# Nanobody substitutions against a putative redox protein from Betaproteobacteria

Target, a putative redox protein from Betaproteobacteria: MSLTVSWSAANDDTPCLIQDGDLSWTSDIGRESGGSGDFPDPHQLLDSALGACTALTLQLYAKRKAIPLEAIQITITHQEEPGLYQLRRGIHLAGNLTEEQRADLLRIANKCPIHKVLSGQIALTTELA

Starting nanobody, numbered sequentially like the target: QVQLVESGGGLVQAGGSLRLSCAASGRTSDINSVGWFRQAPGKERESVAAIYLINGDTHYADSVKGRFTISRDNSKNTVYLQMNSLKPEDTAVYYCAANDRRRPSRVTEGDYWGQGTQVTVSS

Here is the predicted structure of the unmutated complex.
């Protein structure tokens, strides 16, 4: 299973097609780097992976545990320094929730798969094909 | 704003061939993919073939693999569907559709649609 990202000089612009099977979306350089601002940039895609993973994990867990969670809003911000990418995740939960249920959901947020990936070691291999 | 116009439909005997064309105009830089769809009377519209304009990657429905070929011209403003070894069950109105690169999509969907062209395959 592979995801491809394609760009062609024939397009005469910067956006790239991201493709996984029959599903596709677009990414571009950020507005601060000369992009139009019409497409998510790579940092937005990275941050959004954490936010989406958190929200998806919480909603599925709440459904399984019959927790009366009505809505979720996740705010992600980042700060980048040499050798350090800091992510802040704010979690807002709506519903008739006890403090125990809120604490349980917070604990589960820290266990989402992308949280674990980002807090661990990442090995990257690069080759020309 | 993108406009799509199909052409090339008609009546053909089983075993024959037709080539459909889809001409795109307007803001064609917004298009990431073009697909052909068909709808027979009393049936749901189904995806037939699709092509990504940036890299030429193609997708086909199982019912047409090996018989139909989707392609694009060098300008990427015209997409073709070459239909060979036609069968009576290929009879349908054929539509081209395009997806806007500004939203996530599947090649089995369409943001912009043409008016359709009739293909009739007689036995």
């Amino acid at each position: 299973m592979s995801l491809t990202v394609s760009w062609s000089a024939a397009n005469d612009d910067t956006p790239c097609l991201i493709q996984d099977g029959d599903l596709s979306w677009t990414s571009d350089i950020g507005r601060e780097s000369g992009g139009s601002g019409d497409f998510p940039d790579p940092h937005q895609l990275l941050d959004s992976a954490l936010g989406a993973c958190t929200a998806l994990t919480l909603q599925l867990y709440a459904k399984r545990k019959a927790i009366p969670l009505e809505a979720i809003q996740i705010t992600i911000t980042h700060q980048e320094e040499p050798g350090l990418y800091q992510l802040r995740r704010g979690i807002h939960l709506a519903g008739n929730l006890t403090e125990e249920q809120r604490a349980d959901l917070l604990r589960i947020a820290n266990k989402c798969p992308i949280h674990k990936v980002l807090s661990g070691q990442i090995a990257l291999t690069t080759e020309l094909a | 704003q993108v406009q799509l116009v199909e052409s090339g439909g008609g009546l053909v005997q089983a075993g024959g061939s037709l080539r459909l064309s889809c001409a795109a105009s307007g803001r064609t830089s917004d298009i990431n993919s073009v697909g052909w769809f068909r709808q027979a009377p009393g049936k749901e519209r189904e995806s037939v073939a699709a092509i990504y304009l940036i890299n030429g990657d193609t997708h086909y429905a199982d019912s047409v693999k090996g018989r139909f070929t989707i392609s694009r011209d060098n300008s990427k403003n015209t997409v073709y569907l070459q239909m060979n070894s036609l069968k009576p069950e290929d009879t349908a109105v054929y539509y081209c559709a395009a997806n806007d690169r500004r939203r996530p999509s599947r090649v089995t969907e369409g943001d912009y649609w043409g008016q359709g062209t009739q293909v009739t395959v007689s036995s």

All structures and effects on binding described here were predicted by a model, not measured.

## The CDR3 contacts and CDR1

The first mutant changed the nanobody's Arg102 to His and Pro104 to Val. Arg102 had rested against target Phe39, and Pro104 against target Trp25. The pair was predicted to be advantageous and became the working design. His102 kept Phe39 and added target Asp38, while Val104 reached target Leu23 as well as Trp25. Broader packing probably helped, although a hydrogen bond from binder Asn32 to target Ser24 dropped out in this structure.

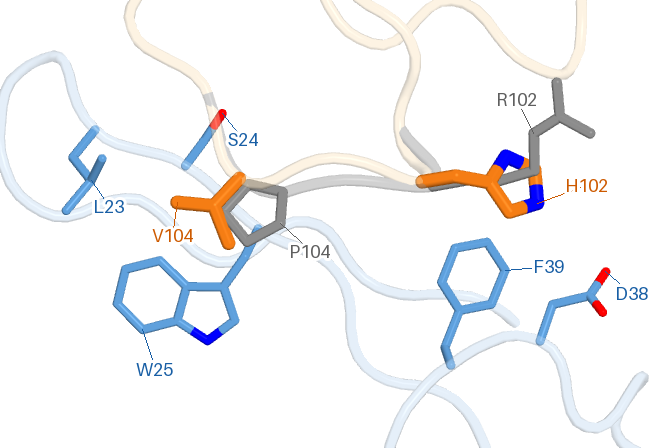
Arg102 to His and Pro104 to Val near target Leu23, Trp25, Asp38 and Phe39, with old side chains gray, new ones orange and target residues blue. Only one of the repeated predictions is pictured each time, with dashes for its possible hydrogen bonds; some don't hold up in repeat predictions, and the text doesn't count them.

Next came Ser29 to Lys and Val107 to Thr. Ser29 had no steady target contact, whereas Val107 lay against target Asp22 and shared a backbone hydrogen bond with it. This mutant ranked higher, and both substitutions were kept. Thr107 preserved those contacts, and Lys29 grazed target Asn11, Asp12 and Asp13. A positive charge and a hydroxyl may suit these acidic surroundings, but the contacts changed too little to settle it.

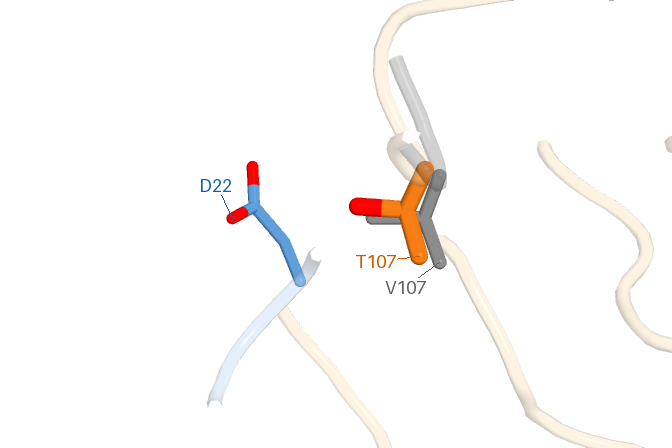
Val107 to Thr beside target Asp22.

Asn32 to Tyr was combined with Tyr52 to Arg. Asn32 touched target Leu17 and had regained its bond to Ser24. Tyr52 covered target Leu17, Gln19 and Ser24 and hydrogen-bonded to the Asp22 backbone. By the model, the mutant was far less likely to bind, and it could not be placed confidently on the target. Crowding at 32 or loss of the ring at 52 could have been responsible.

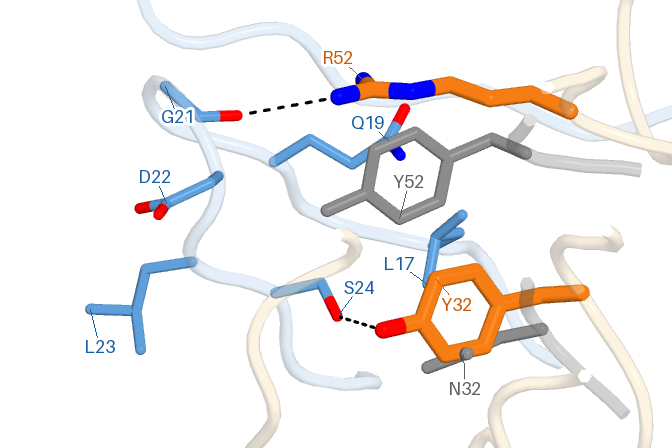
Asn32 to Tyr and Tyr52 to Arg near target Leu17, Gln19, Asp22 and Ser24.

Another mutant returned Lys29 to Ser and changed Arg101 to Lys. Lys29 had only brushed the target, but Arg101 formed a salt bridge with target Asp13, bonded through its backbone to Thr26 and leaned on Phe39. The result ranked far lower. Lys101 kept all those interactions and Ser29 again had no steady partner, so the contacts did not explain a drop of this size.

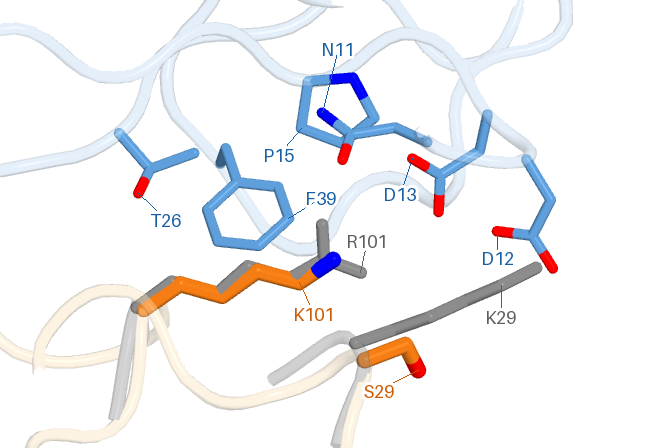
Lys29 to Ser and Arg101 to Lys near target Asn11, Asp12, Asp13, Thr26 and Phe39.

## Around target Gly21 to Ser24

In CDR2, Tyr52 to Phe was paired with His59 to Tyr. Tyr52 had bonded to the backbone of target Asp22, and His59 had packed against the same residue. The model judged this mutant more likely to bind, and it became the working design. Phe52 gave up the hydrogen bond but packed against Asp22 along with Leu17, Gln19 and Ser24. Tyr59 lay against target Gly21 and Asp22 and bonded to the Gly21 backbone, while binder Thr107 gained further hydrogen bonds to Asp22. Together, the substitutions appeared to fit the nanobody more closely around this target loop.

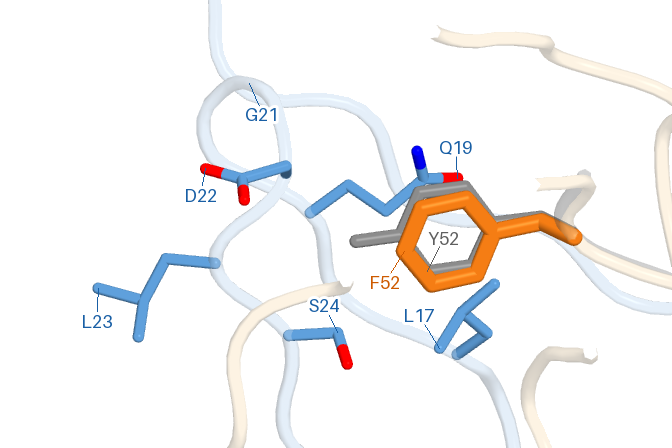
Tyr52 to Phe among target Leu17, Gln19, Asp22 and Ser24.

In CDR3, Arg103 to Met accompanied Ser105 to Tyr. Arg103 had scarcely reached target Ser24, whereas Ser105 was hydrogen-bonded to it, backbone to backbone. The combination was predicted to be severely damaging and gave no reliable pose. Such a bond holds the chains close, perhaps leaving no room for a ring, though losing the arginine may also have mattered.

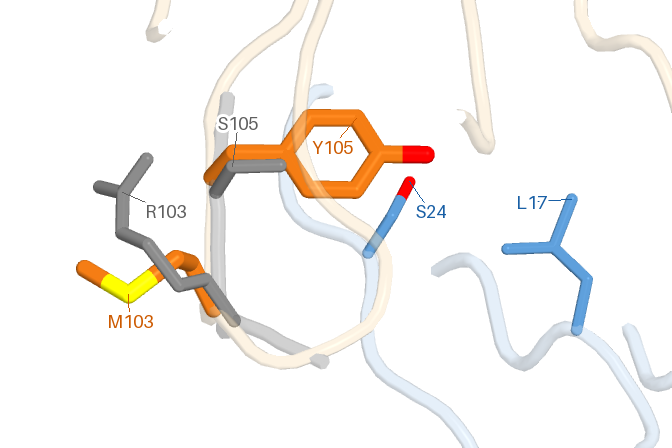
Arg103 to Met and Ser105 to Tyr near target Leu17 and Ser24.

Arg106 to Asn and Thr108 to Asp followed. Arg106 had packed against target Asp22 and Leu23 and formed a salt bridge with Asp22, which Thr108 only skimmed. This mutant ranked far below the working design, with no trustworthy placement. Removing a positive charge and adding a negative one beside an aspartate was probably unfavorable.

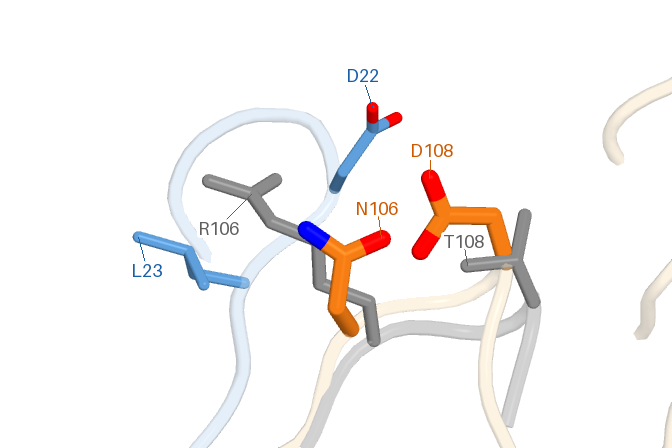
Arg106 to Asn and Thr108 to Asp by target Asp22 and Leu23.

## The Leu17 surface and the neighboring CDR3 contacts

Phe52 to Tyr was then tried with Ile54 to Phe. Both original residues touched target Leu17, with Phe52 extending to Gln19, Asp22 and Ser24, and Ile54 to Ser6, Trp7 and Ser8. Binding became much less likely, by the model. Tyr52 recovered its earlier contacts, but Phe54 met only target Asn11 and Leu17. Binder Asn55 lost its bond to target Ser6, and Tyr59 and Thr107 each lost some contact with Asp22. Since Tyr52 had served in earlier working designs, a poorly fitting ring at 54 was the likelier cause, though it was not tested alone.

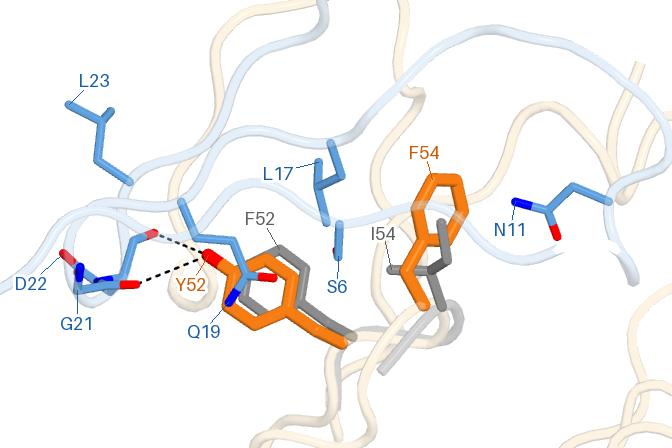
Phe52 to Tyr and Ile54 to Phe near target Ser6, Asn11, Leu17, Gln19 and Asp22.

Phe52 to Leu and Ser105 to Gly altered two neighbors of target Ser24, one packed against it and one bonded to its backbone. The mutant ranked far lower and had no dependable pose. Leucine may have covered less surface than a flat ring, and glycine may have loosened CDR3.

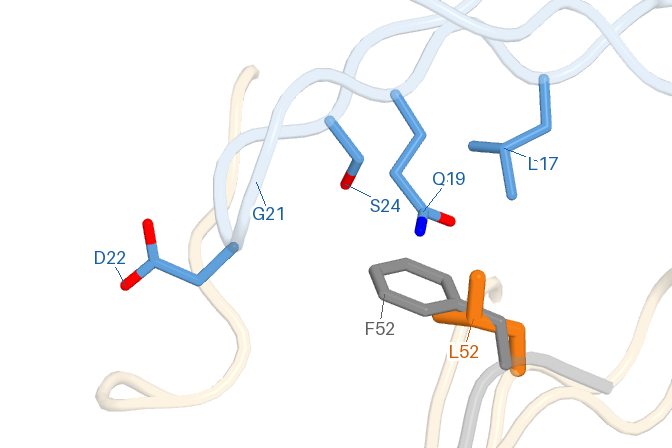
Phe52 to Leu near target Leu17, Gln19, Asp22 and Ser24.

The next substitutions were Ile54 to Leu and Arg106 to Pro. Ile54 had rested on target Ser6, Trp7, Ser8 and Leu17, and Arg106 had held the salt bridge to Asp22. The prediction was one of heavy damage, with no confident arrangement of the complex. Proline removes the charge and constrains the backbone, while leucine branches differently from isoleucine, so either could have spoiled the fit.

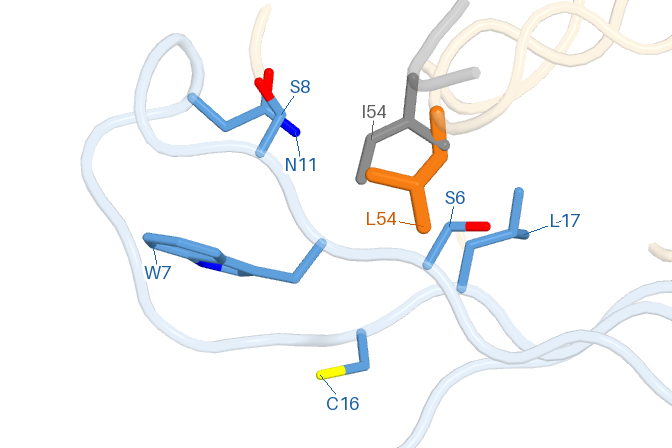
Ile54 to Leu, laid onto the working design's pose near target Ser6, Trp7, Ser8 and Leu17.

Asn32 to Phe went with Ser105 to Asp. Both old residues had hydrogen-bonded to target Ser24, and Asn32 also touched Leu17. By the model this mutant was far less likely to bind, and its position was uncertain. Phenylalanine has no polar side-chain group for that bond, and aspartate may have put a charge in a tight space.

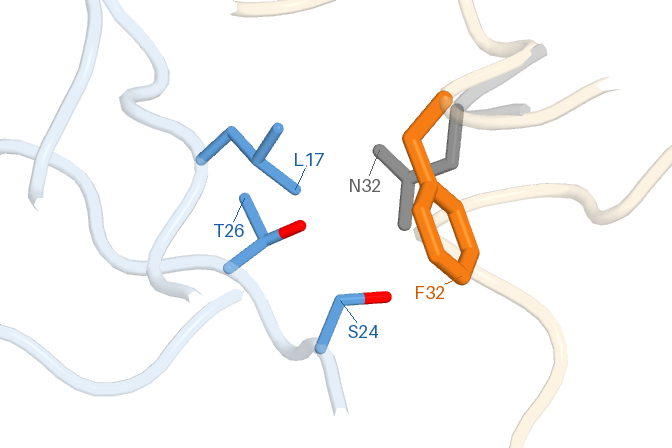
Asn32 to Phe, overlaid on the working design's pose beside target Leu17, Ser24 and Thr26.

## Side chains facing target Asp22 and Ser24

His102 to Arg was combined with Thr107 to Leu. His102 had touched target Asp38 and Phe39, and Thr107 had been closely hydrogen-bonded to Asp22. The ranking fell sharply. Arg102 touched only Phe39, and Leu107 kept just the packing and the backbone-to-backbone bond. Binder Phe52 also lost target Asp22, and Tyr59 lost Gly21, suggesting that the larger, nonpolar leucine disturbed its neighbors.

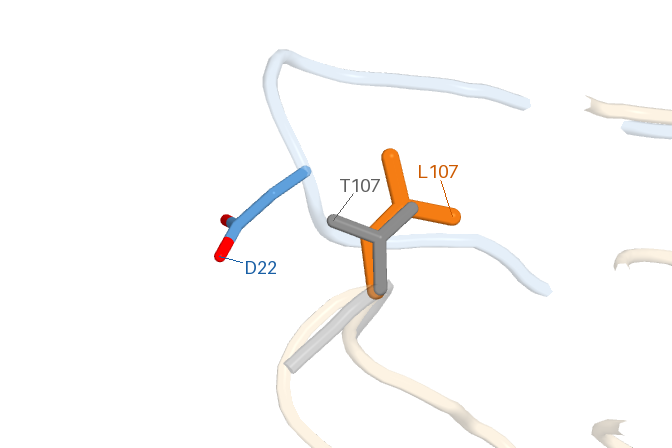
Thr107 to Leu next to target Asp22.

Asn55 to His and Tyr59 to Gln came next. Asn55 had hydrogen-bonded to target Ser6 and Gln19, while Tyr59 had bonded to Gly21 and packed against Gly21 and Asp22. These substitutions were predicted to be strongly damaging. His55 only grazed Ser6, and Gln59 kept the bond to Gly21 but no longer packed against it. Binder Phe52 and Ile54 both lost target Leu17, and Phe52 lost Asp22, as though CDR2 had shifted without the bonds from Asn55.

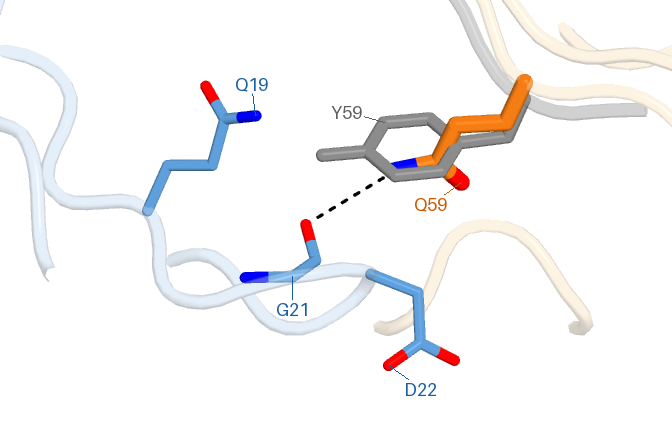
Tyr59 to Gln near target Gln19, Gly21 and Asp22.

Ser105 to Thr and Thr107 to Ala changed residues whose backbones paired with target Ser24 and Asp22, respectively. The mutant ranked much lower. Both pairings survived, and Thr105 even added a bond to Ser24, but Ala107 lacked threonine's additional bonds to Asp22. That loss, or the extra methyl group at 105, may have outweighed the gain.

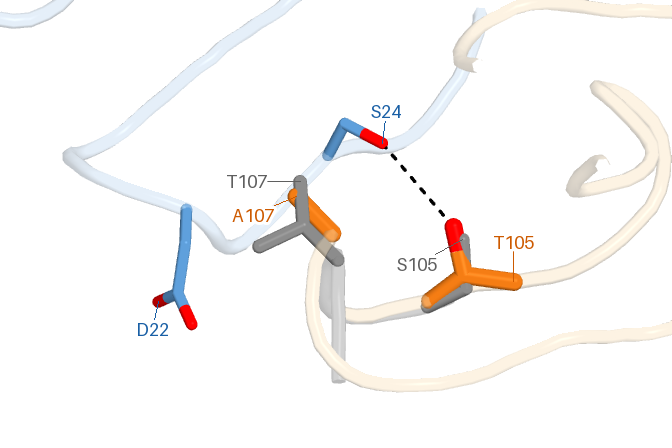
Ser105 to Thr and Thr107 to Ala beside target Ser24 and Asp22.

Asn32 to Leu was paired with Ser105 to Tyr, again replacing residues bonded to target Ser24. The model found binding far less likely and offered no reliable pose. Like tyrosine and phenylalanine before it, leucine at 32 replaced a compact amide with something bulkier and more hydrophobic. Tyr105 had also appeared in another poorly ranked mutant, so neither could be singled out.

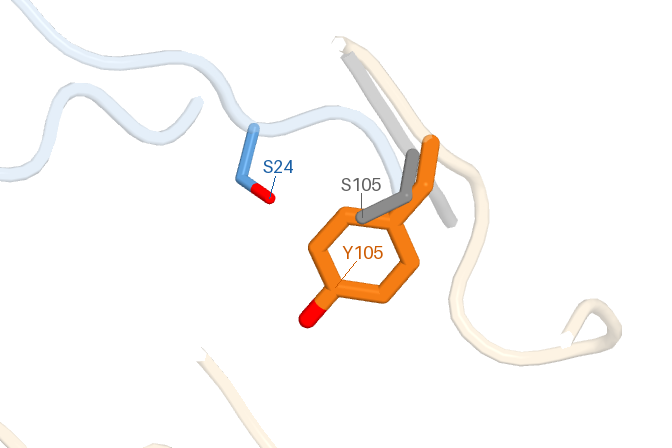
Ser105 to Tyr by target Ser24.

Ile54 to Leu was also tried with Arg106 to Tyr, changing the packing against target Ser6, Trp7, Ser8 and Leu17 and the partner of Asp22. This mutant ranked far lower and could not be positioned with confidence. Every replacement at 106 had removed the positive charge, which suggested that the salt bridge mattered, although Leu54 may have contributed here.

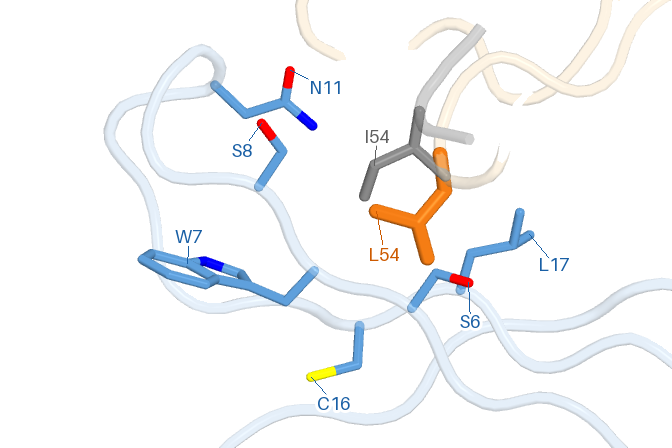
Ile54 to Leu, superimposed on the working design's pose near target Ser6, Trp7, Ser8 and Leu17.

## What the predictions favor against this target

The best design was the fifth mutant, carrying Ser29 to Lys, Tyr52 to Phe, His59 to Tyr, Arg102 to His, Pro104 to Val and Val107 to Thr. It ranked far higher than the starting nanobody, and its interface was predicted with confidence.

Its sequence: QVQLVESGGGLVQAGGSLRLSCAASGRTKDINSVGWFRQAPGKERESVAAIFLINGDTYYADSVKGRFTISRDNSKNTVYLQMNSLKPEDTAVYYCAANDRHRVSRTTEGDYWGQGTQVTVSS

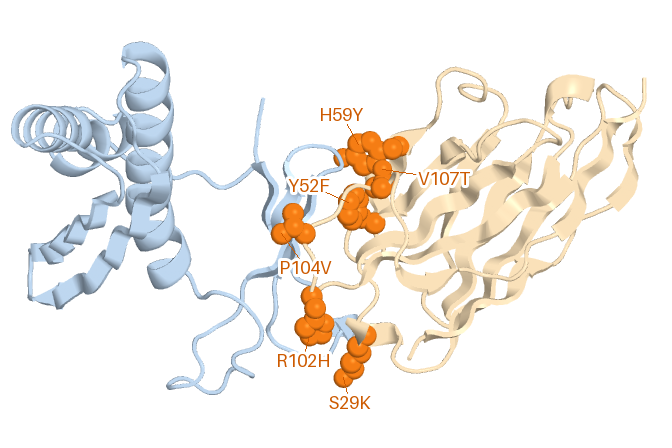
The whole complex, with the target pale blue, the nanobody pale orange and side chains that differ from the start as orange spheres.

Because substitutions came in pairs, preferences at single positions remain inferences. The predictions favor a CDR3 whose backbone pairs with target Ser24 and Asp22, using a small serine at 105 and a hydroxyl-bearing threonine at 107. Arginines at 101 and 106 balance target Asp13 and Asp22, His102 meets Asp38 and Phe39, and a nonpolar Val104 covers Leu23 and Trp25. In CDR2, the model prefers an aromatic ring at 52 and a branched isoleucine at 54 over target Leu17, with Tyr59 reaching Gly21. Compact amides at 32 and 55 supply hydrogen bonds to target Ser24, Ser6 and Gln19, and Lys29 may help near Asp12 and Asp13.

The predictions argue against added bulk at binder positions 32, 54, 55 and 105, against glycine at 105, and against losing the charge at 106 or the hydroxyl at 107 beside target Asp22.